Designing a minibinder for a Pedobacter response regulator

The binder covers a helical surface of the target and the loops beside it, where nonpolar side chains lie among acidic ones. The target is a response regulator from Pedobacter, or possibly one domain of it.

Target sequence: MFLYYIPRTFRKSLPSALTMKHKILIVDDDDIALFLHSTLLIDCGAIYEPETFNSASAAISYLEEPVSRDNQYLIFLDINMPEMNGWGFLEKLKGHPLQNNIQVVMVTSSTESSEKKKALDIRLVKDFLIKPLKEQDLYDLQAVQNIDSFFNKGDNLA

Starting binder, with 82 residues and two helices: GGDDDDSRDDARRELRRLRRILEELEEELRALIYIFRKIFDQLSPEERRQFRDIMTELYTIIQKIRRKMRELEREIEEDDDD

The predicted pose of the binder on its target:
């Protein structure tokens, strides 16, 4: 007869998981790449519209805002950018308070295998892809990496 | 002409040709992007994919041309830029 009632308010008072957003960032100095990749990610079911940055420093500033501390990030990152390149961006993330909330996918014009090996040795970097990003890349990425939380299931996997 | 450096003249001529082609392709790509933005909500998912594939191919061609132009610019000029 007696199922013990556990007040839902006690369990609902743990808000961090309920307020966490899974946001996609795109960092590339080429505005056309930002557009093409953003529209692809939206069509593939990104829960939130990707945030786009045409410089590494702009993306770093965004991540340092107080609201960013509650979020998880998937970052599509170009290597070849003026002033601070993709390697410099990754160095800034090394030891950053959010580093455990960040997953990086490199998306670059380079086909050099040495850059791919260098990138994949970095703990934050989950994959190394050739620009431009394609739909098949996202399917392959979802099959191997734990990034499902950034996308709506059911609407965009068919 | 009777220039004493036919190789650099060939590179300059090719650079001018590629610049004209690049300008035309960039104009086409920006026109396609403009159209895509206006009709996005009217396109099926498959139509958006096909349209984006066309823009992506054009983007790839533009990047190859830009790379070739940078190679020609360095060939015309010495490696010391300063």
């Amino acid at each position: 007869m007696f199922l013990y009632y556990i007040p839902r308010t006690f369990r609902k008072s743990l808000p961090s998981a309920l307020t966490m957003k899974h946001k996609i960032l795109i960092v590339d100095d080429d505005d056309i790449a930002l557009f093409l990749h953003s529209t692809l990610l939206i069509d593939c079911g990104a829960i939130y519209e990707p945030e786009t940055f045409n410089s590494a420093s702009a993306a770093i500033s965004y991540l340092e805002e107080p609201v960013s501390r509650d979020n998880q990030y998937l970052i599509f990152l170009d290597i070849n950018m003026p002033e601070m390149n993709g390697w410099g961006f990754l160095e800034k993330l090394k030891g950053h308070p959010l580093q455990n909330n960040i997953q990086v996918v490199m998306v670059t014009s380079s086909t050099e295998s040495s850059e791919k090996k260098k990138a994949l040795d970095i703990r934050l970097v989950k994959d190394f892809l050739i620009k431009p990003l394609k739909e098949q890349d996202l399917y392959d990425l979802q099959a191997v990496q734990n990034i499902d939380s950034f996308f709506n299931k059911g609407d965009n996997l068919a | 002409g009777g220039d004493d450096d036919d190789s650099r003249d060939d590179a300059r001529r090719e650079l001018r040709r590629l610049r004209r082609i690049l300008e035309e392709l960039e104009e086409e790509l920006r026109a396609l992007i403009y159209i895509f933005r206006k009709i996005f909500d009217q396109l099926s998912p498959e139509e958006r994919r096909q349209f984006r594939d066309i823009m992506t191919e054009l983007y790839t061609i533009i990047q190859k041309i830009r790379r070739k132009m940078r190679e020609l610019e360095r060939e015309i000029e010495e490696d010391d830029d300063d």

All structures and binding outcomes here are computational estimates, and none has been measured. Each variant is built on and compared with the reference, the best design so far.

1. The binder's Leu29 rests on the target's Ile32, its Ile33 on Ile32 and Phe35, and its Arg52 on Leu40 and Asp43, forming a salt bridge with the latter. Does Leu29Ala + Ile33Arg + Arg52Asn cost us predicted binding? Yes, binding is lost in the model. Asn52 hydrogen-bonds to the target's Thr39 but leaves Asp43 entirely, Arg33 leaves Ile32, and the binder's Tyr59 loses its hydrogen bond to Asp30. Any of these losses could contribute.

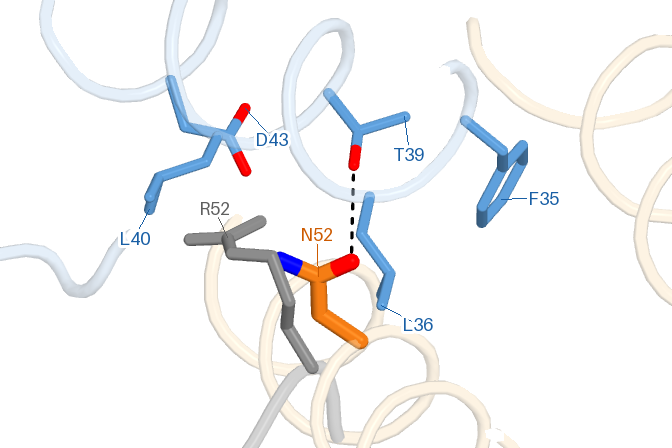
Arg52Asn near the target's Thr39, Leu40 and Asp43, with the old side chain gray, the new one orange and target residues blue. In every panel, a dashed line is a polar contact in that particular model; the text counts only contacts that most of the models share.

2. Neither Arg8 nor Pro45 of the binder has a steady target contact. Does Arg8Ala + Pro45Phe weaken the modelled interaction? No, it is predicted to tighten, and this becomes the reference. Phe45 grazes the target's Asp43, Asn156 and Ala158, while the binder's Phe40 gains Thr39. Such light contacts explain little; removing proline may also steady the second helix.

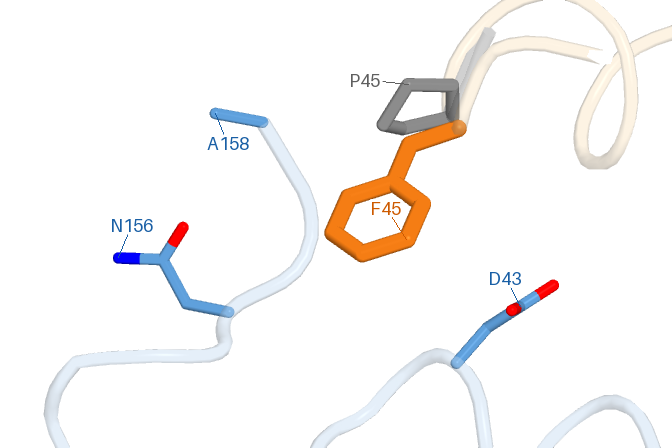
Pro45Phe with the target's Asp43, Asn156 and Ala158.

3. The binder's Phe36 lies against the target's Phe35 and Thr39, its Gln63 brushes Asp30, and its Arg67 and Arg74 make no steady contact. True or false: Phe36Tyr + Gln63Val + Arg67Gln + Arg74Lys strengthens predicted binding. True, it improves, and all four are carried forward. Tyr36 keeps both partners, Val63 settles against the target's Ser109 and Lys131, and Gln67 grazes Ser109. Valine's added packing is a plausible cause, though it is not isolated.

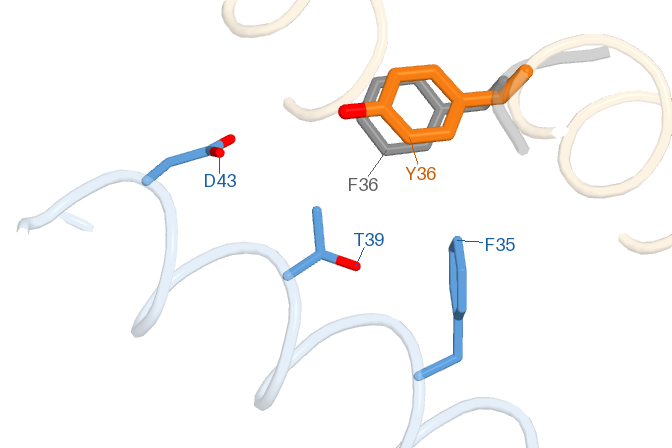
Phe36Tyr with the target's Phe35, Thr39 and Asp43.

4. The binder's Tyr59 hydrogen-bonds to the target's Asp30 and nestles among Ile32, Ala33, Leu36, Lys131 and Pro132. Its Thr60 touches Pro132, and its Arg49 pairs with Glu135. Say we engineer in Arg49Gly + Tyr59Arg + Thr60Ser: gain, loss or no real change in predicted binding? A large loss. No reliable bound arrangement emerges, so new contacts cannot be read. Arginine probably suits this largely nonpolar pocket poorly, and glycine may loosen the helix.

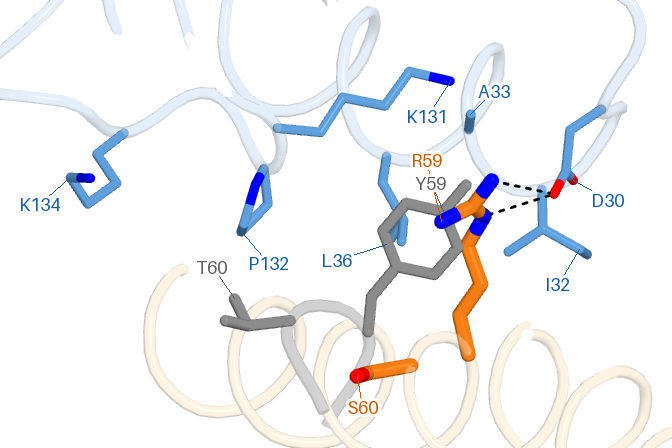
Tyr59Arg + Thr60Ser with the target's Asp30, Ile32, Leu36 and Pro132.

5. The binder's Arg66 forms a salt bridge with the target's Asp30; its Asp41, Lys68 and Asp82 have no steady partners. Does Asp41Ala + Arg66Gln + Lys68Arg + Asp82Gln cost us anything? No, predicted binding holds, and the reference stays. None of the new residues engages the target, so that bridge seems dispensable.

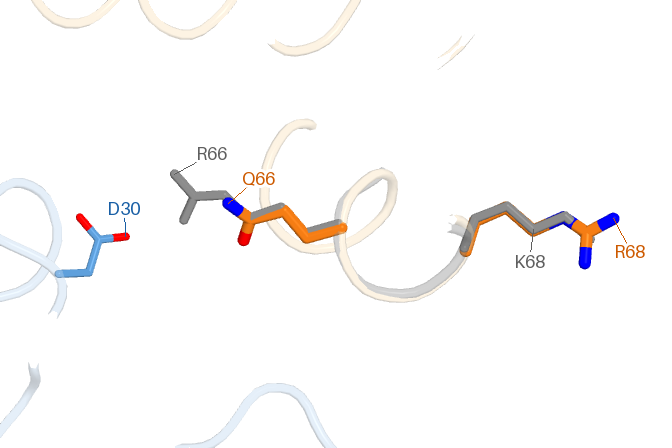
Arg66Gln + Lys68Arg with the target's Asp30.

6. The binder's Arg30 pairs with the target's Asp31 and touches Ile32, its Tyr36 covers Phe35 and Thr39, its Phe45 grazes Asp43, and its Arg49 pairs with Glu135. Does Arg30Ile + Tyr36His + Phe45Tyr + Arg49Lys weaken the interaction? Yes, the prediction is weaker. Tyr45 and Lys49 preserve the old contacts, but Ile30 loses both partners and the smaller, more polar His36 only brushes its two. Those two substitutions are the likelier causes.

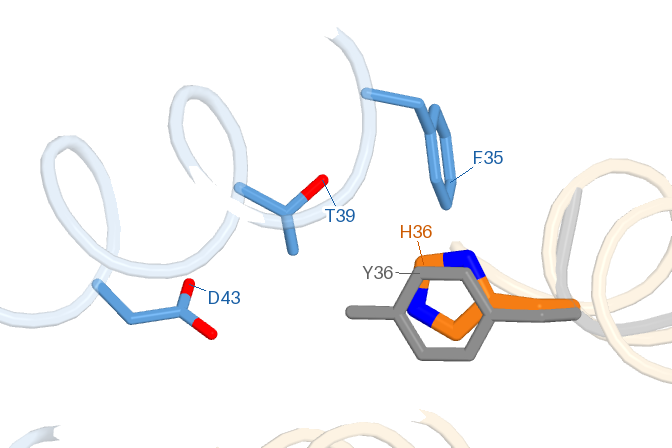
Tyr36His with the target's Phe35, Thr39 and Asp43.

7. The binder's Leu29 sits on the target's Ile32, its Tyr36 on Phe35 and Thr39, and its Tyr59 in the pocket beside Asp30. True or false: Leu29Phe + Tyr36Val + Tyr59Phe strengthens modelled binding. False; it gets weaker. The binder shifts, and although Phe29 adds the target's Leu36, Val36 loses Thr39. Phe59 keeps the pocket's packing but has no hydroxyl to bond with Asp30, which may account for part of the loss.

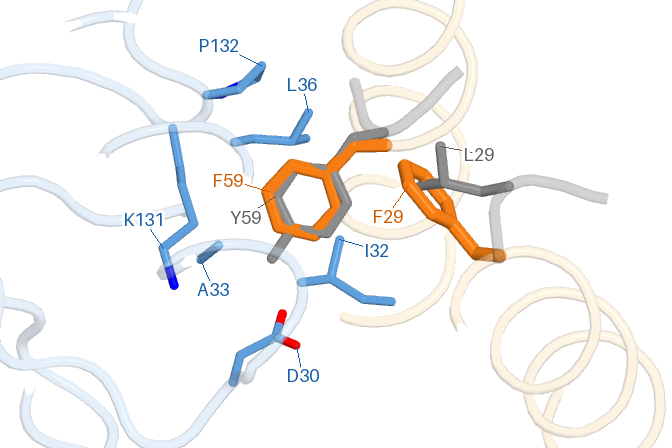
Tyr59Phe + Leu29Phe with the target's Asp30, Ile32, Leu36 and Pro132.

8. The binder's Ile33 touches the target's Ile32 and Phe35, its Arg52 spans Thr39, Leu40 and Asp43, its Thr56 meets Pro132, and its Tyr59 fills the pocket. Say we introduce Ile33Arg + Arg52Tyr + Thr56Asn + Tyr59His: which way does predicted binding go? Sharply down. The binder shifts, with Tyr52 leaving the target's Asp43 and bonding to the Leu133 backbone. His59 still hydrogen-bonds to Asp30 but misses Lys131 and Pro132, suggesting that this bond alone is not enough.

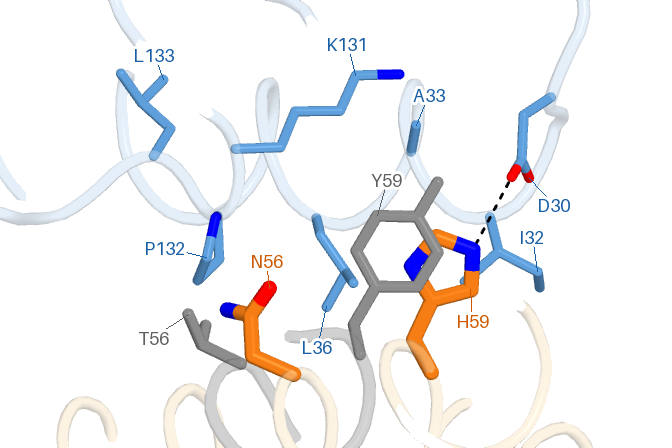
Tyr59His + Thr56Asn with the target's Asp30, Leu36, Lys131 and Pro132.

9. The binder's Leu29 meets the target's Ile32, its Tyr36 meets Phe35 and Thr39, its Tyr59 occupies the pocket, and its Arg70 hydrogen-bonds to Ser109. Does Leu29Val + Tyr36His + Tyr59Ile + Arg70Ser cost us binding? Yes, a great deal by prediction. The model cannot place the binder with confidence. Isoleucine lacks both tyrosine's ring and its hydroxyl, a likely problem, though three other contacts change too.

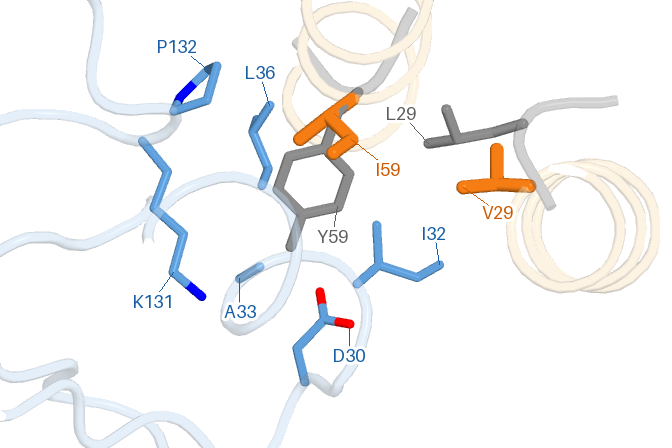
Tyr59Ile + Leu29Val with the target's Asp30, Ile32, Ala33 and Leu36.

10. The binder's Ile33 lies on the target's Ile32 and Phe35, its Met55 on Phe35 and Leu36, and its Phe45 just reaches Asp43. Does Ile33Tyr + Phe45Tyr + Met55Ser weaken the computed interaction? Yes, greatly. Tyr33 trades the target's Ile32 for Leu36, Tyr45 makes no steady contact, and Ser55 scarcely reaches Leu36. A small polar serine probably leaves this greasy patch poorly covered.

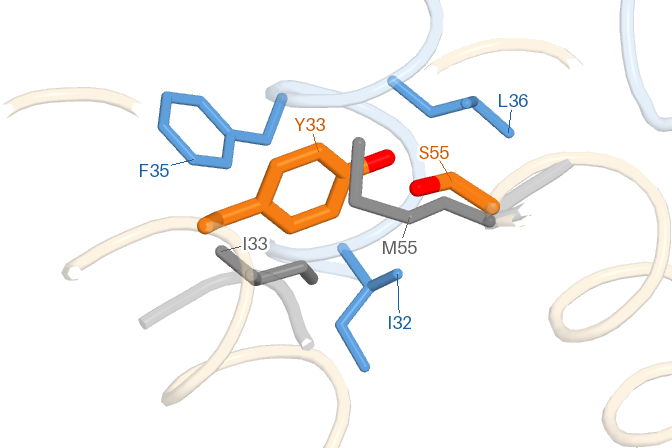
Ile33Tyr + Met55Ser with the target's Ile32, Phe35 and Leu36.

11. The binder's Val63 fits against the target's Ser109 and Lys131, and its Arg70 bonds to Ser109. True or false: Val63Tyr + Arg70Gln strengthens predicted binding. False; it gets much weaker. Tyr63 retains only Ser109, Gln70 loses contact, and the binder's Thr60 comes off the target's Pro132. The ring may be too bulky for the space valine occupied.

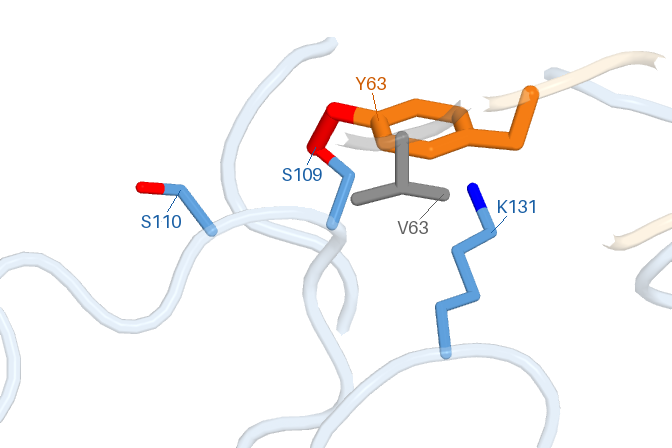
Val63Tyr with the target's Ser109, Ser110 and Lys131.

12. The binder's Ile33 contacts the target's Ile32 and Phe35, its Tyr36 contacts Phe35 and Thr39, and its Gln67 skims Ser109. Say we make Ile33Arg + Tyr36Met + Gln67Tyr: gain, loss or no real change? A predicted loss. Arg33 keeps its partners and adds a bond to the target's Asp31 backbone, but Met36 misses Thr39 and Tyr67 has no steady partner. Contacts with Pro132 and Lys131 also thin, so the binder may be less well seated.

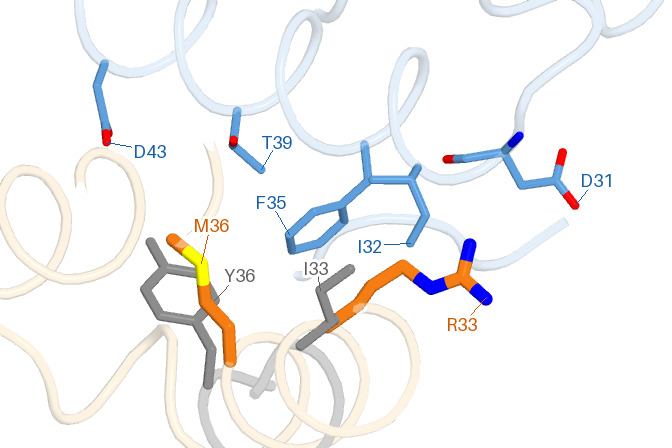
Ile33Arg + Tyr36Met with the target's Asp31, Ile32, Phe35 and Thr39.

13. The binder's Arg37 leans on the target's Phe35, its Arg52 and Arg66 pair with Asp43 and Asp30 respectively, and its Gln67 skims Ser109. Does Arg37Ile + Arg52Gln + Arg66His + Gln67Asn cost us anything? No, modelled binding holds, leaving the reference in place. Ile37 keeps the target's Phe35, Asn67 bonds to the Ser109 backbone, and His66 loses contact. Gln52 hydrogen-bonds to Asp43, as asparagine and tyrosine did not, so reaching that acid may matter more than carrying a charge.

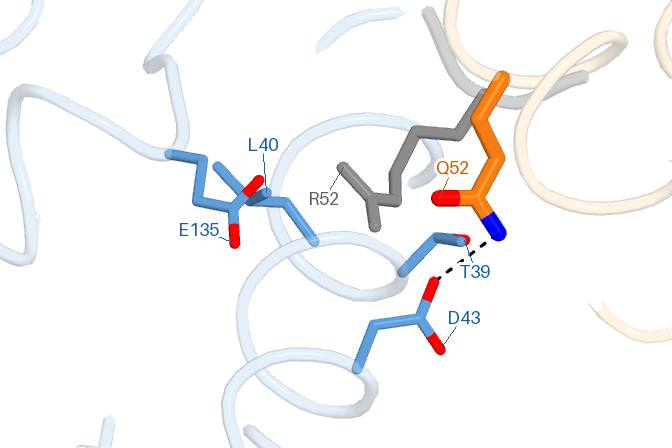
Arg52Gln with the target's Thr39, Leu40, Asp43 and Glu135.

14. The binder's Gln67 grazes the target's Ser109, and its Arg70 hydrogen-bonds to it. Does Gln67Leu + Arg70Glu weaken the interaction? No, it is essentially unaffected in the prediction, and the reference stays. Leu67 rests on Ser109 while Glu70 makes no steady contact. Unless leucine compensates, that hydrogen bond is expendable, which points toward Val63Tyr as the trouble in variant 11.

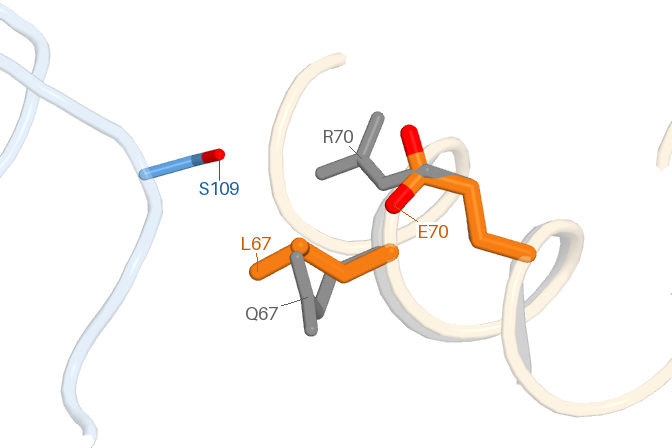
Gln67Leu + Arg70Glu with the target's Ser109.

15. The binder's Tyr59 fills the pocket beside the target's Asp30, its Gln67 brushes Ser109, and its Gly1 and Glu71 have no steady partners. True or false: Gly1Ser + Tyr59Trp + Gln67Arg + Glu71Ala strengthens computed binding. False; it falls steeply. Arg67 bonds to the target's Ser109 backbone, but Trp59 keeps only Ile32, Leu36 and Pro132 and loses the Asp30 bond. The larger ring probably cannot sit as tyrosine does.

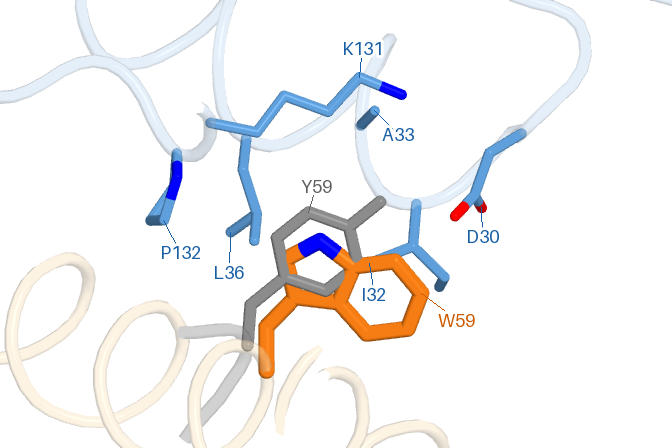
Tyr59Trp with the target's Asp30, Ile32, Leu36 and Pro132.

16. The binder's Leu29 touches the target's Ile32, its Tyr59 lies in the pocket, and its Val63 meets Ser109 and Lys131. Say we build Leu29Tyr + Tyr59Gly + Val63Ile: what happens to predicted binding? A large loss. Tyr29 adds the target's Phe35, and Ile63 touches Ile32, Ala33 and Lys131, but Gly59 only skims Ile32 and Leu36. The neighbors apparently cannot make up for the missing ring.

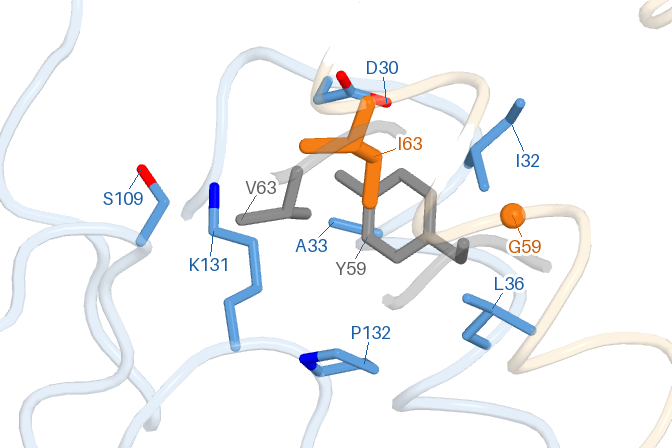
Tyr59Gly + Val63Ile with the target's Asp30, Ile32, Ala33, Leu36 and Lys131.

17. The binder's Arg37 rests on the target's Phe35, while its Phe40 and Glu73 have no steady contact in the reference. Does Arg37Lys + Phe40Val + Glu73Arg cost us predicted binding? No, it gains, and this becomes the reference. Lys37 keeps Phe35, Val40 and Arg73 engage nothing steadily, and the binder's Arg48 regains a salt bridge with the target's Asp43. That bridge also appears in variants predicted to be weaker, so the contacts do not fully explain the gain.

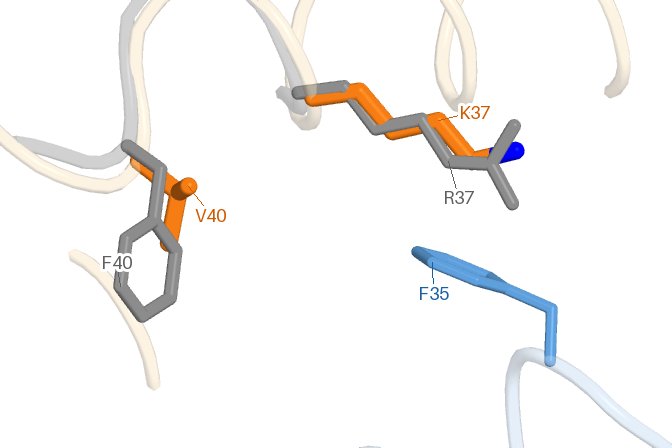
Arg37Lys + Phe40Val with the target's Phe35.

18. The binder's Thr60 touches the target's Pro132; its Ile21 and Leu32 lack steady contacts. Does Ile21Leu + Leu32His + Thr60Ala weaken the modelled interaction? No, it is essentially unaffected, and the reference stays. Leu21 and His32 remain out of contact, and Ala60 still meets the proline, so a methyl group seems sufficient there.

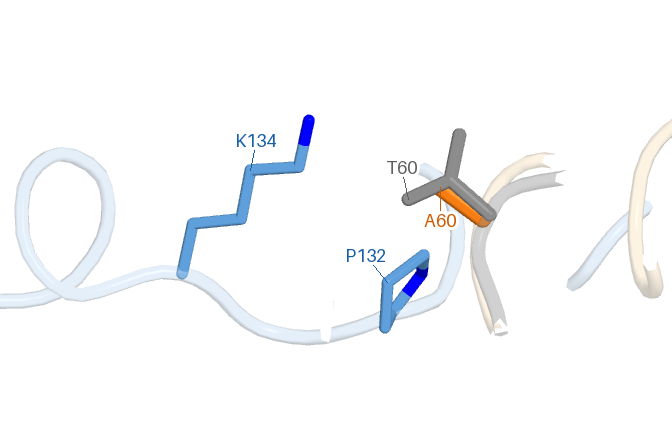
Thr60Ala with the target's Pro132 and Lys134.

The best design overall is variant 17, which also carries the substitutions of variants 2 and 3. It is predicted to bind far better than the start, with a confidently modelled interface.

Final sequence: GGDDDDSADDARRELRRLRRILEELEEELRALIYIYKKIVDQLSFEERRQFRDIMTELYTIIVKIRQKMRELRKEIEEDDDD

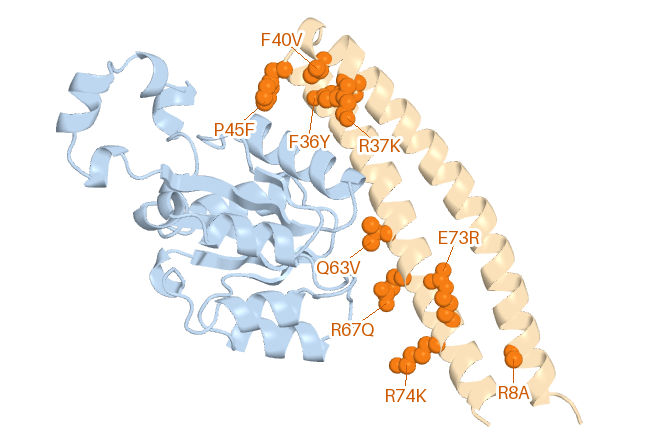
The final complex, with the target pale blue, the binder pale orange and side chains that differ from the start as orange spheres.

What does this target want from a binder? Since substitutions always came in groups, the roles of single positions are inferences. The predictions most clearly favor tyrosine at binder position 59, with its ring among the target's Ile32, Ala33, Leu36, Lys131 and Pro132 and its hydroxyl on Asp30. Every variant that replaced it fared worse.

Around it, they favor nonpolar cover for the target's Ile32, Phe35 and Leu36, supplied by the binder's Leu29, Ile33 and Met55. They also favor a large aromatic at binder position 36 to span the target's Phe35 and Thr39, a compact valine at 63 against Ser109 and Lys131, and arginine or glutamine at 52 to reach Asp43. The binder's Arg30, Arg48 and Arg49 meet acids around the edge, while positions 60, 66, 67 and 70 tolerate some change.

The predictions argue against replacing the binder's Tyr59, shrinking Met55 to serine, putting arginine at 33 or a bulky ring at 63, and giving up central packing for extra polar contacts at the rim.